# Mutating a nanobody against a Lachnospiraceae predicted transcriptional regulator

Target, a predicted transcriptional regulator from Lachnospiraceae (possibly one domain of it): MSLQELVIIRLNNIIKKKGITVNEAAKRSHIAPPALKNILYGNEENIGVVTLCKLCQGLEMTVSEFFGDEMFERK

Starting nanobody, numbered sequentially rather than by an antibody scheme: QVQLQESGGGLVQPGGSLRLSCAASGDDFIKYVMGWYRQAPGHQRELVAVKSVRYYSDYTESVKGRFTISRDNARKMVYLQMNSLKPEDTAVYYCNAVDIDDYDTLDEGGPYWGQGTQVTVSS

Predicted complex (target, then binder):
Amino acid sequence: MSLQELVIIRLNNIIKKKGITVNEAAKRSHIAPPALKNILYGNEENIGVVTLCKLCQGLEMTVSEFFGDEMFERK
Amino acid sequence: QVQLQESGGGLVQPGGSLRLSCAASGDDFIKYVMGWYRQAPGHQRELVAVKSVRYYSDYTESVKGRFTISRDNARKMVYLQMNSLKPEDTAVYYCNAVDIDDYDTLDEGGPYWGQGTQVTVSS
């Protein structure tokens, strides 16, 4: 799996666990809701680092915590 | 505007398998989150599975591990592989499309529906 795919999977899992809508996650992160929906559900190839940082902040976690999951571990 | 046509329904014995297909035509297929819904007589239409353009999918609990949604963006096709079928899976199955901008995980499905394909699992 690509890094982009892993990032999208983790974002969806965090949002689902928090029990909030994608619109609410976008609002908390200061990202336009259509932009977040394209990131999560669309054909986007890349997420920008600034956008990811905004998402982490809106989801109340650090970037270090986001990438600290075992799914990102290299062998 | 997208038009959807389902196929692959039929009569099957309990424990059997079917593969449903949905052909899309019209505007750009990758604008849509695709889904399968079903409706049994006397019941409300319910979500079965959803598939985003690339990475996200989800299933209603009663079909997890038995049904697999898949999507071919180049051919504008959506599939539902249904294994270990049970009499309670008997329903009309509908293909559904929701614009990505309108989709959220709490939605009841979008405005674009196929005509449906009957799946009957005889007891």

All structures and binding effects described here were computed, and none were measured.

## Trial 1: Tyr56 to Glu

The starting nanobody served as the template, meaning the best design so far. Its CDR2 residue Tyr56, which lay against the target's Asn12 and Tyr41, was mutated to Glu. Predicted binding was far weaker, and the mutation was dropped. The variant could not be placed reliably on the target, probably because a small, charged side chain made a poor substitute for a broad aromatic ring.

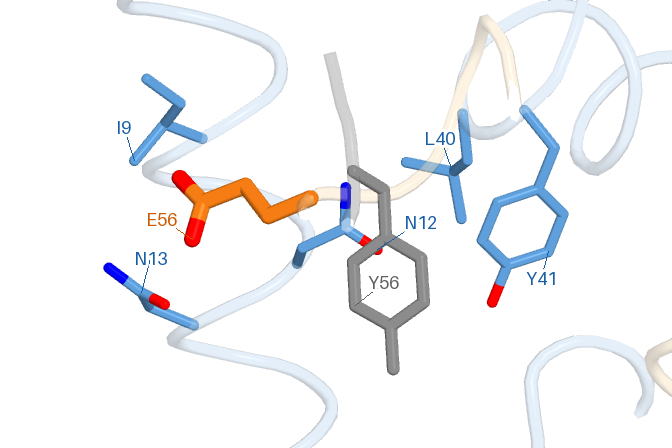
Tyr56 to Glu, overlaid on the template's pose near target Asn12 and Tyr41, with the old side chain gray, the new one orange and target residues blue. Only one of the repeated predictions is pictured each time, with dashes for its possible hydrogen bonds; only those that persist from model to model count as bonds in the text.

## Trial 2: Gly109 to Asn

Gly109 in CDR3, which had no lasting contact with the target, became Asn. Predicted affinity rose, making this the new template. Asn109 stayed off the target too, but the nanobody's Asp104 gained contact with target Lys37. Replacing a flexible glycine may have shifted or steadied the loop.

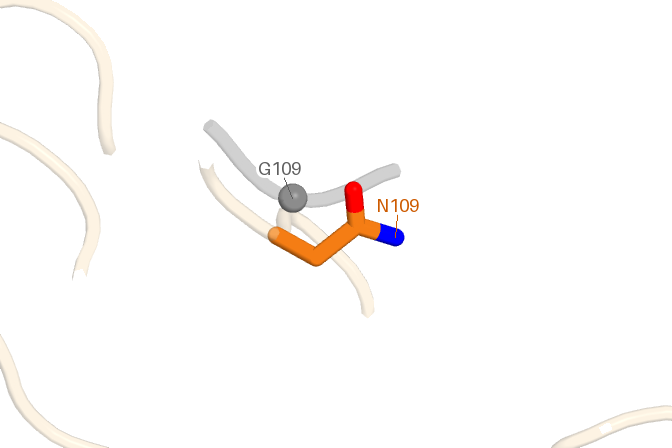
Gly109 to Asn, with no target residue close enough to draw.

## Trial 3: Ser52 to Asp, Tyr56 to Val, Tyr103 to Lys

Ser52 and Tyr56 in CDR2 and Tyr103 in CDR3 all touched the target's Tyr41, with Tyr56 also reaching Asn12. Mutating them to Asp, Val and Lys, respectively, was predicted to destabilize the complex severely, so the template stayed. No dependable binding mode emerged. Losing rings and adding charges around Tyr41 was a plausible cause, though no single mutation could be blamed.

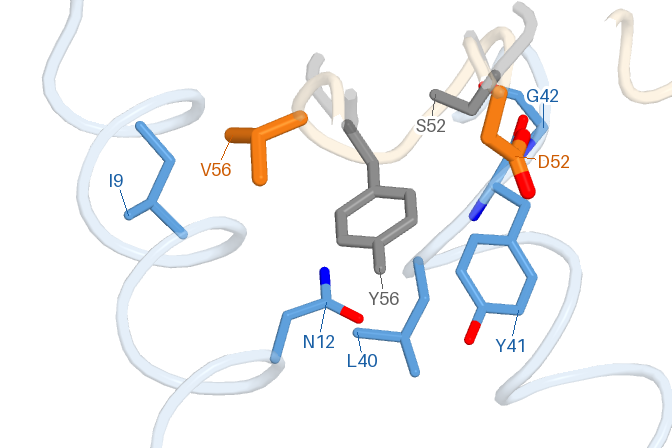
Tyr56 to Val and Ser52 to Asp, overlaid on the template's pose near target Asn12, Leu40 and Tyr41.

## Trial 4: Thr105 to Pro

Thr105, a CDR3 residue with no consistent target contact, was replaced by Pro. The variant came out ahead in the prediction and became the template. Pro105 now rested against the target's Tyr41, and the neighboring Leu106 reached target Ile20 and Thr21. Meanwhile, the nanobody's Asp104 gave up its packing with Val22 and Lys37 and a hydrogen bond to the Asn23 backbone. Proline restricts the backbone and pairs well with aromatic rings, so a firmer loop with more nonpolar contact probably outweighed those losses.

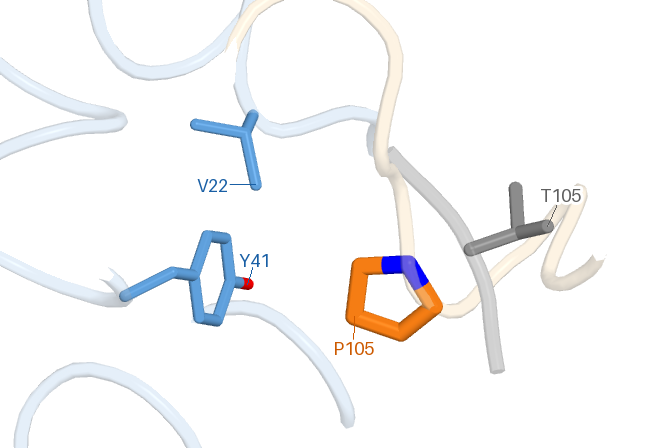
Thr105 to Pro, with target Val22 and Tyr41.

## Trial 5: Glu108 to Asp

Glu108 in CDR3 made no regular contact with the target and was shortened to Asp, preserving its charge. Predicted binding was much weaker, and the template was retained. The model could not settle on a placement, and the contacts offered no explanation.

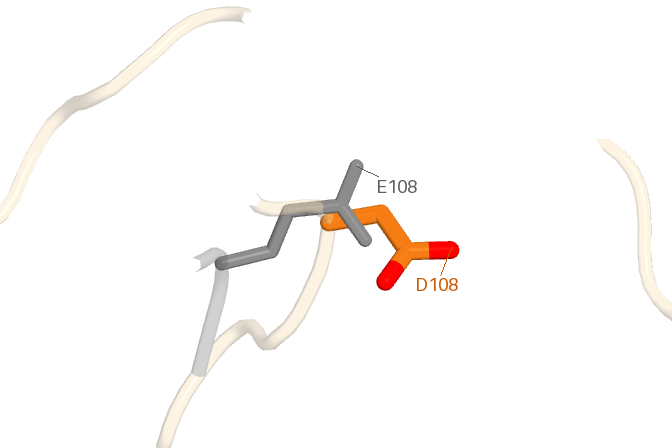
Glu108 to Asp, with no target residue within drawing range.

## Trial 6: Tyr55 to Asn, Ile100 to Glu, Tyr103 to Leu

Tyr55 in CDR2, which covered the target's helical residues Gln4, Glu5 and Ile8, became Asn. In CDR3, Ile100, lying against target Lys37 and Tyr41, became Glu. Tyr103, which touched Tyr41 and hydrogen-bonded to Lys37 through its backbone, became Leu. The combination was expected to hurt badly and was discarded. Its position on the target was uncertain. Each mutation removed aromatic or nonpolar surface, but their effects could not be separated.

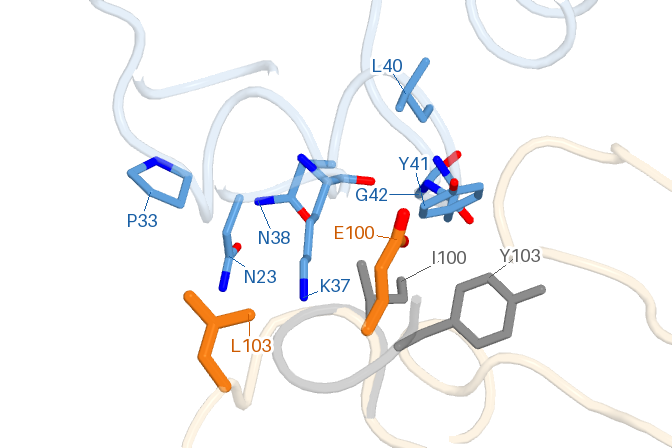
Tyr103 to Leu and Ile100 to Glu, overlaid on the template's pose near target Lys37, Asn38 and Tyr41.

## Trial 7: Tyr55 to Asn

Here Tyr55 alone was mutated, exchanging the ring that lay across target Gln4, Glu5 and Ile8 for Asn. Predicted affinity fell sharply, leaving the template in place. No trustworthy complex was modelled, so this mutation was damaging even without its partners from trial 6. Asn was probably too short and polar to cover Ile8 and the carbon stems of its neighbors.

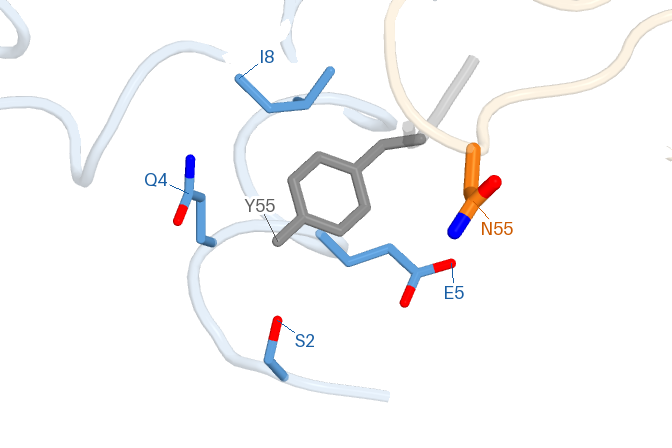
Tyr55 to Asn, overlaid on the template's pose beside target Gln4, Glu5 and Ile8.

## Trial 8: Asp101 to Thr

Asp101 in CDR3, whose backbone hydrogen-bonded to the target's Lys37, was changed to Thr. This variant came out far behind in the prediction and was set aside. It had no well-defined orientation on the target. A backbone bond can in principle survive a side-chain swap, so the cause may have been a loop distorted by the branched Thr, or the loss of negative charge near Lys37.

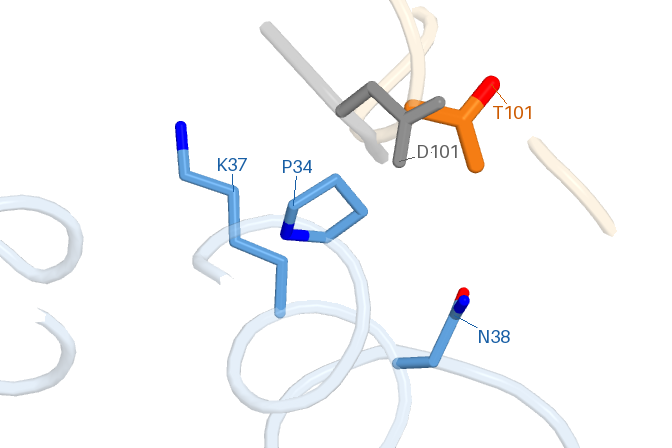
Asp101 to Thr, overlaid on the template's pose near target Pro34, Lys37 and Asn38.

## Trial 9: Ile100 to Tyr

Tyr was introduced in place of Ile100, the CDR3 side chain nestled against target Lys37 and Tyr41. The mutation was predicted to destabilize the complex greatly and was not kept. The resulting arrangement was unreliable. Taken with the Glu in trial 6, this suggested a site suited to a compact, nonpolar side chain, where Tyr may have been too bulky.

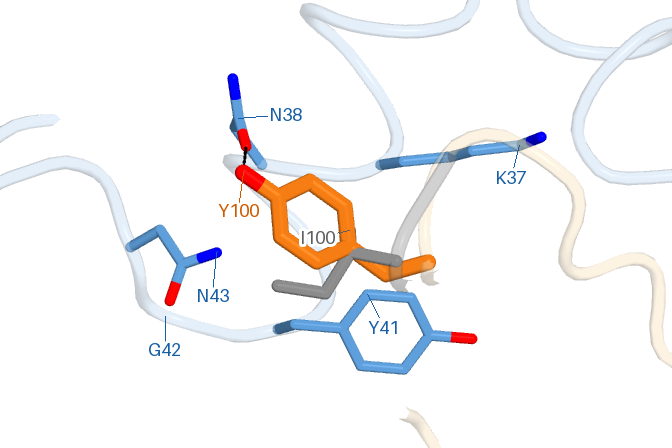
Ile100 to Tyr, with target Lys37, Asn38 and Tyr41.

## Trial 10: Ser52 to His

Ser52 in CDR2, which sat against the target's Tyr41, was mutated to His. Predicted binding was far weaker, so the template did not change. The variant lacked a convincing fit. There was probably little spare room beside Tyr41, an idea also consistent with the result for the Asp-containing variant in trial 3.

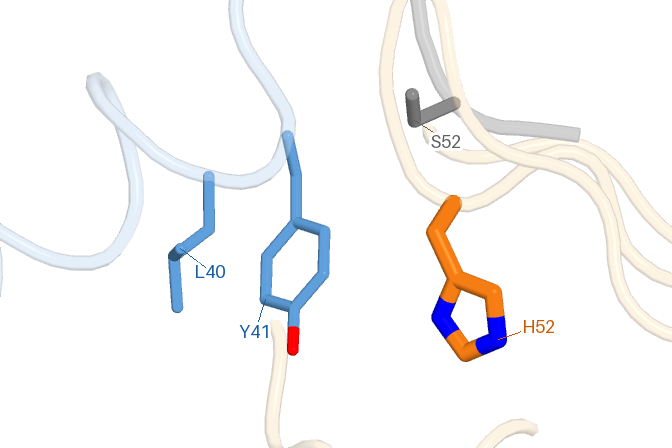
Ser52 to His, overlaid on the template's pose beside target Leu40 and Tyr41.

## Trial 11: Arg54 to Lys, Glu108 to Asp, Pro111 to Gly

Arg54 in CDR2, which touched the target's loop residue Asn43 and hydrogen-bonded to the Glu44 backbone, became Lys. Glu108 and Pro111 in CDR3, neither in sustained contact with the target, became Asp and Gly. Together the mutations were expected to help, and all were carried into the new template.

Lys54 kept the Asn43 contact but lost the hydrogen bond. Asp108 and Gly111 remained off the target, while the nanobody's Leu106 extended its reach to target Gly19. CDR3 may have settled differently, but no one mutation could be credited. Glu108 to Asp had been very unfavorable alone in trial 5, so its effect appeared to depend on the accompanying changes.

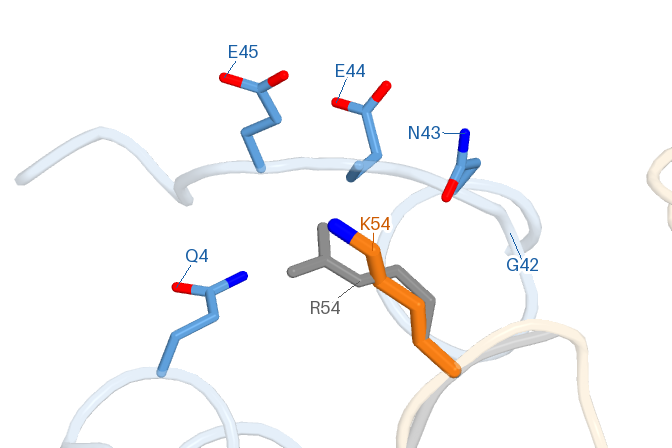
Arg54 to Lys, with target Asn43, Glu44 and Glu45.

## Trial 12: Tyr103 to His

Tyr103 in CDR3 leaned on target Tyr41 and made a backbone hydrogen bond to Lys37. With His in its place, predicted affinity fell steeply, and the mutation was rejected. The model gave no secure placement. The smaller, more polar ring probably covered Tyr41 less well.

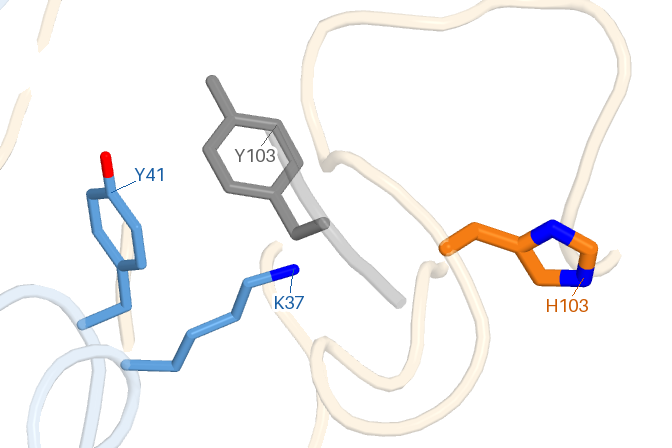
Tyr103 to His, overlaid on the template's pose near target Lys37 and Tyr41.

## Trial 13: Ile30 to Thr

Ile30 in CDR1, which only grazed the target's Asn43, was changed to Thr. Predicted binding was essentially unchanged, and the template kept Ile. Thr30 had no persistent target contact, suggesting that the original one contributed little.

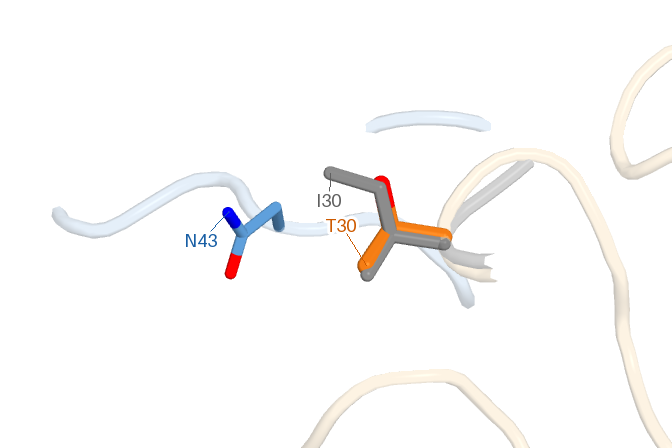
Ile30 to Thr, with target Asn43.

## Trial 14: Tyr103 to Trp

Tyr103, with its ring against target Tyr41 and its backbone bonded to Lys37, was enlarged to Trp. The variant came out behind in the prediction and was not adopted, although the setback was smaller than with His. Trp103 preserved both interactions, but the nanobody's Pro105 lost touch with Tyr41. The larger ring may have supplied enough aromatic surface while crowding its neighbor aside.

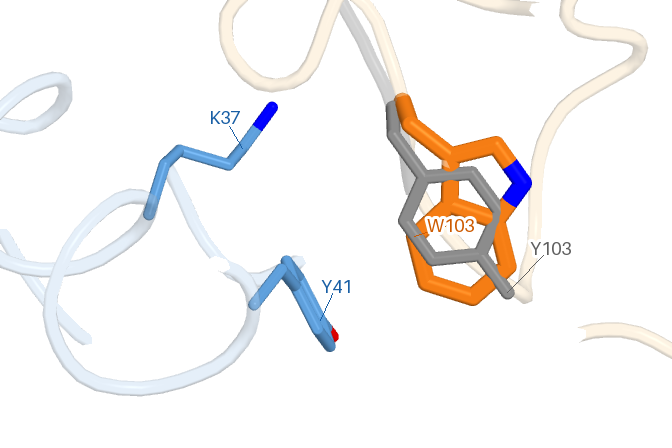
Tyr103 to Trp, with target Lys37 and Tyr41.

## Trial 15: Gly110 to Glu

Gly110, in a stretch of CDR3 that did not regularly meet the target, became Glu. Predicted affinity stayed about level, and the template was left as it was. Glu110 found no stable partner on the target either, so its charge was probably accommodated outside the interface.

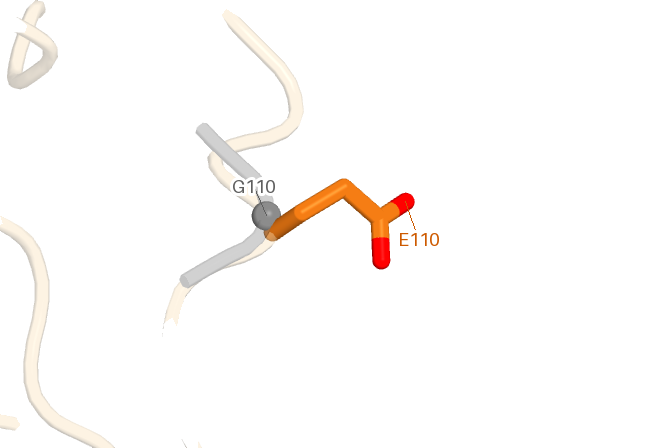
Gly110 to Glu, with no target residue near enough to show.

## Trial 16: Tyr55 to Lys, Tyr56 to Leu, Asp104 to Ser

Tyr55, lying over target Gln4, Glu5 and Ile8, became Lys, and Tyr56, against Asn12 and Tyr41, became Leu. Asp104, which touched target Thr21 and hydrogen-bonded to the Val22 backbone, became Ser. The set was expected to hurt severely and was dropped. No credible binding geometry emerged. Removing both CDR2 rings was a likely cause, given trials 1 and 7, but the share due to Ser104 was unknown.

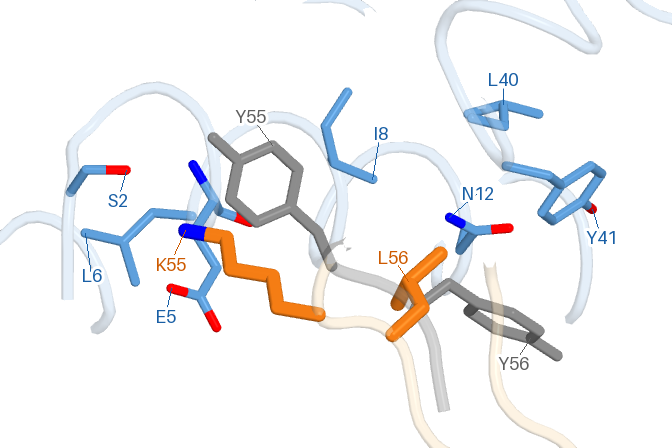
Tyr56 to Leu and Tyr55 to Lys, overlaid on the template's pose near target Glu5, Ile8, Asn12 and Tyr41.

## Trial 17: Tyr55 to Asn

Tyr55 still rested on target Gln4, Glu5 and Ile8 when it was mutated to Asn, this time in the template from trial 11. Predicted binding was much weaker, and Tyr stayed. As in trial 7, the nanobody could not be positioned with confidence. The intervening mutations apparently did not compensate for uncovering this part of the helix.

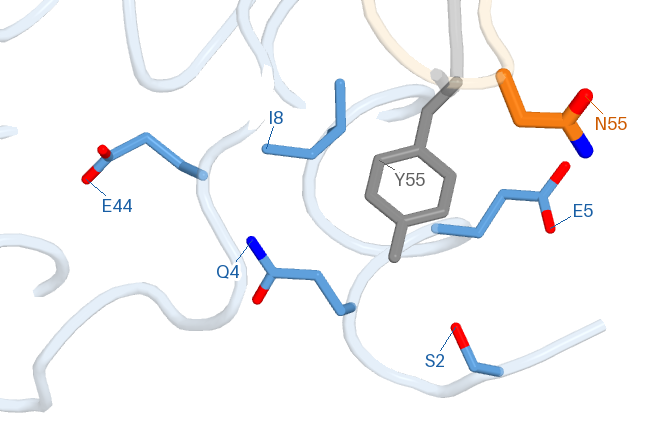
Tyr55 to Asn, overlaid on the template's pose beside target Gln4, Glu5 and Ile8.

## The final design and what the target wants

The best design was the template from trial 11, carrying Arg54 to Lys, Thr105 to Pro, Glu108 to Asp, Gly109 to Asn and Pro111 to Gly. Its predicted binding was far stronger than the starting nanobody's, and its interface was modelled with confidence.

Final sequence: QVQLQESGGGLVQPGGSLRLSCAASGDDFIKYVMGWYRQAPGHQRELVAVKSVKYYSDYTESVKGRFTISRDNARKMVYLQMNSLKPEDTAVYYCNAVDIDDYDPLDDNGGYWGQGTQVTVSS

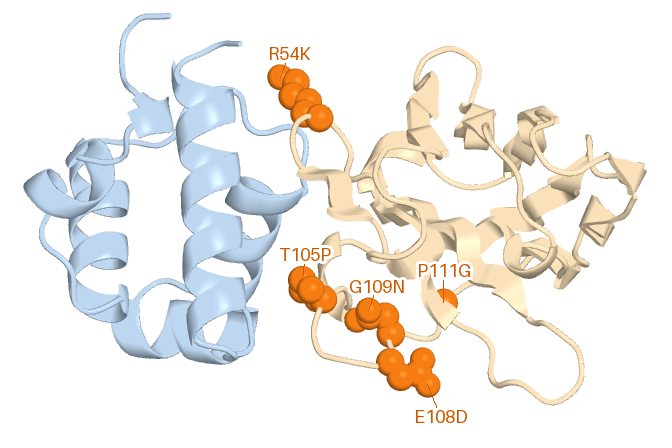
The final complex, with the target pale blue, the nanobody pale orange and the side chains that differ from the start as orange spheres.

Above all, the predictions favored a close fit around the target's Tyr41. On the nanobody, that meant a small Ser52, a compact nonpolar Ile100, tyrosines at 56 and 103, and Pro105. Val33 also touched Tyr41 and Val53 bonded to it backbone to backbone, though neither was varied.

Further out, the predictions favored Tyr55 over target Gln4, Glu5 and Ile8, and Asp101 beside Lys37. Lys was acceptable at position 54, next to target Asn43. The nanobody's Asp58 formed a salt bridge with Lys16, Asp104 bonded to the Val22 backbone, and Leu106 lay along Gly19, Ile20 and Thr21, but none of these was mutated in isolation.

The changes to avoid, according to the predictions, were replacing the interface tyrosines with smaller or charged residues, adding bulk at 52, 100 or 103, and swapping Asp101 for Thr. Positions 30 and 110 tolerated the mutations tried. Every predicted gain included a proline or glycine change in CDR3, which suggested that loop shape mattered alongside direct contact, although Asp108 showed how much a mutation in that loop could depend on the rest of the sequence.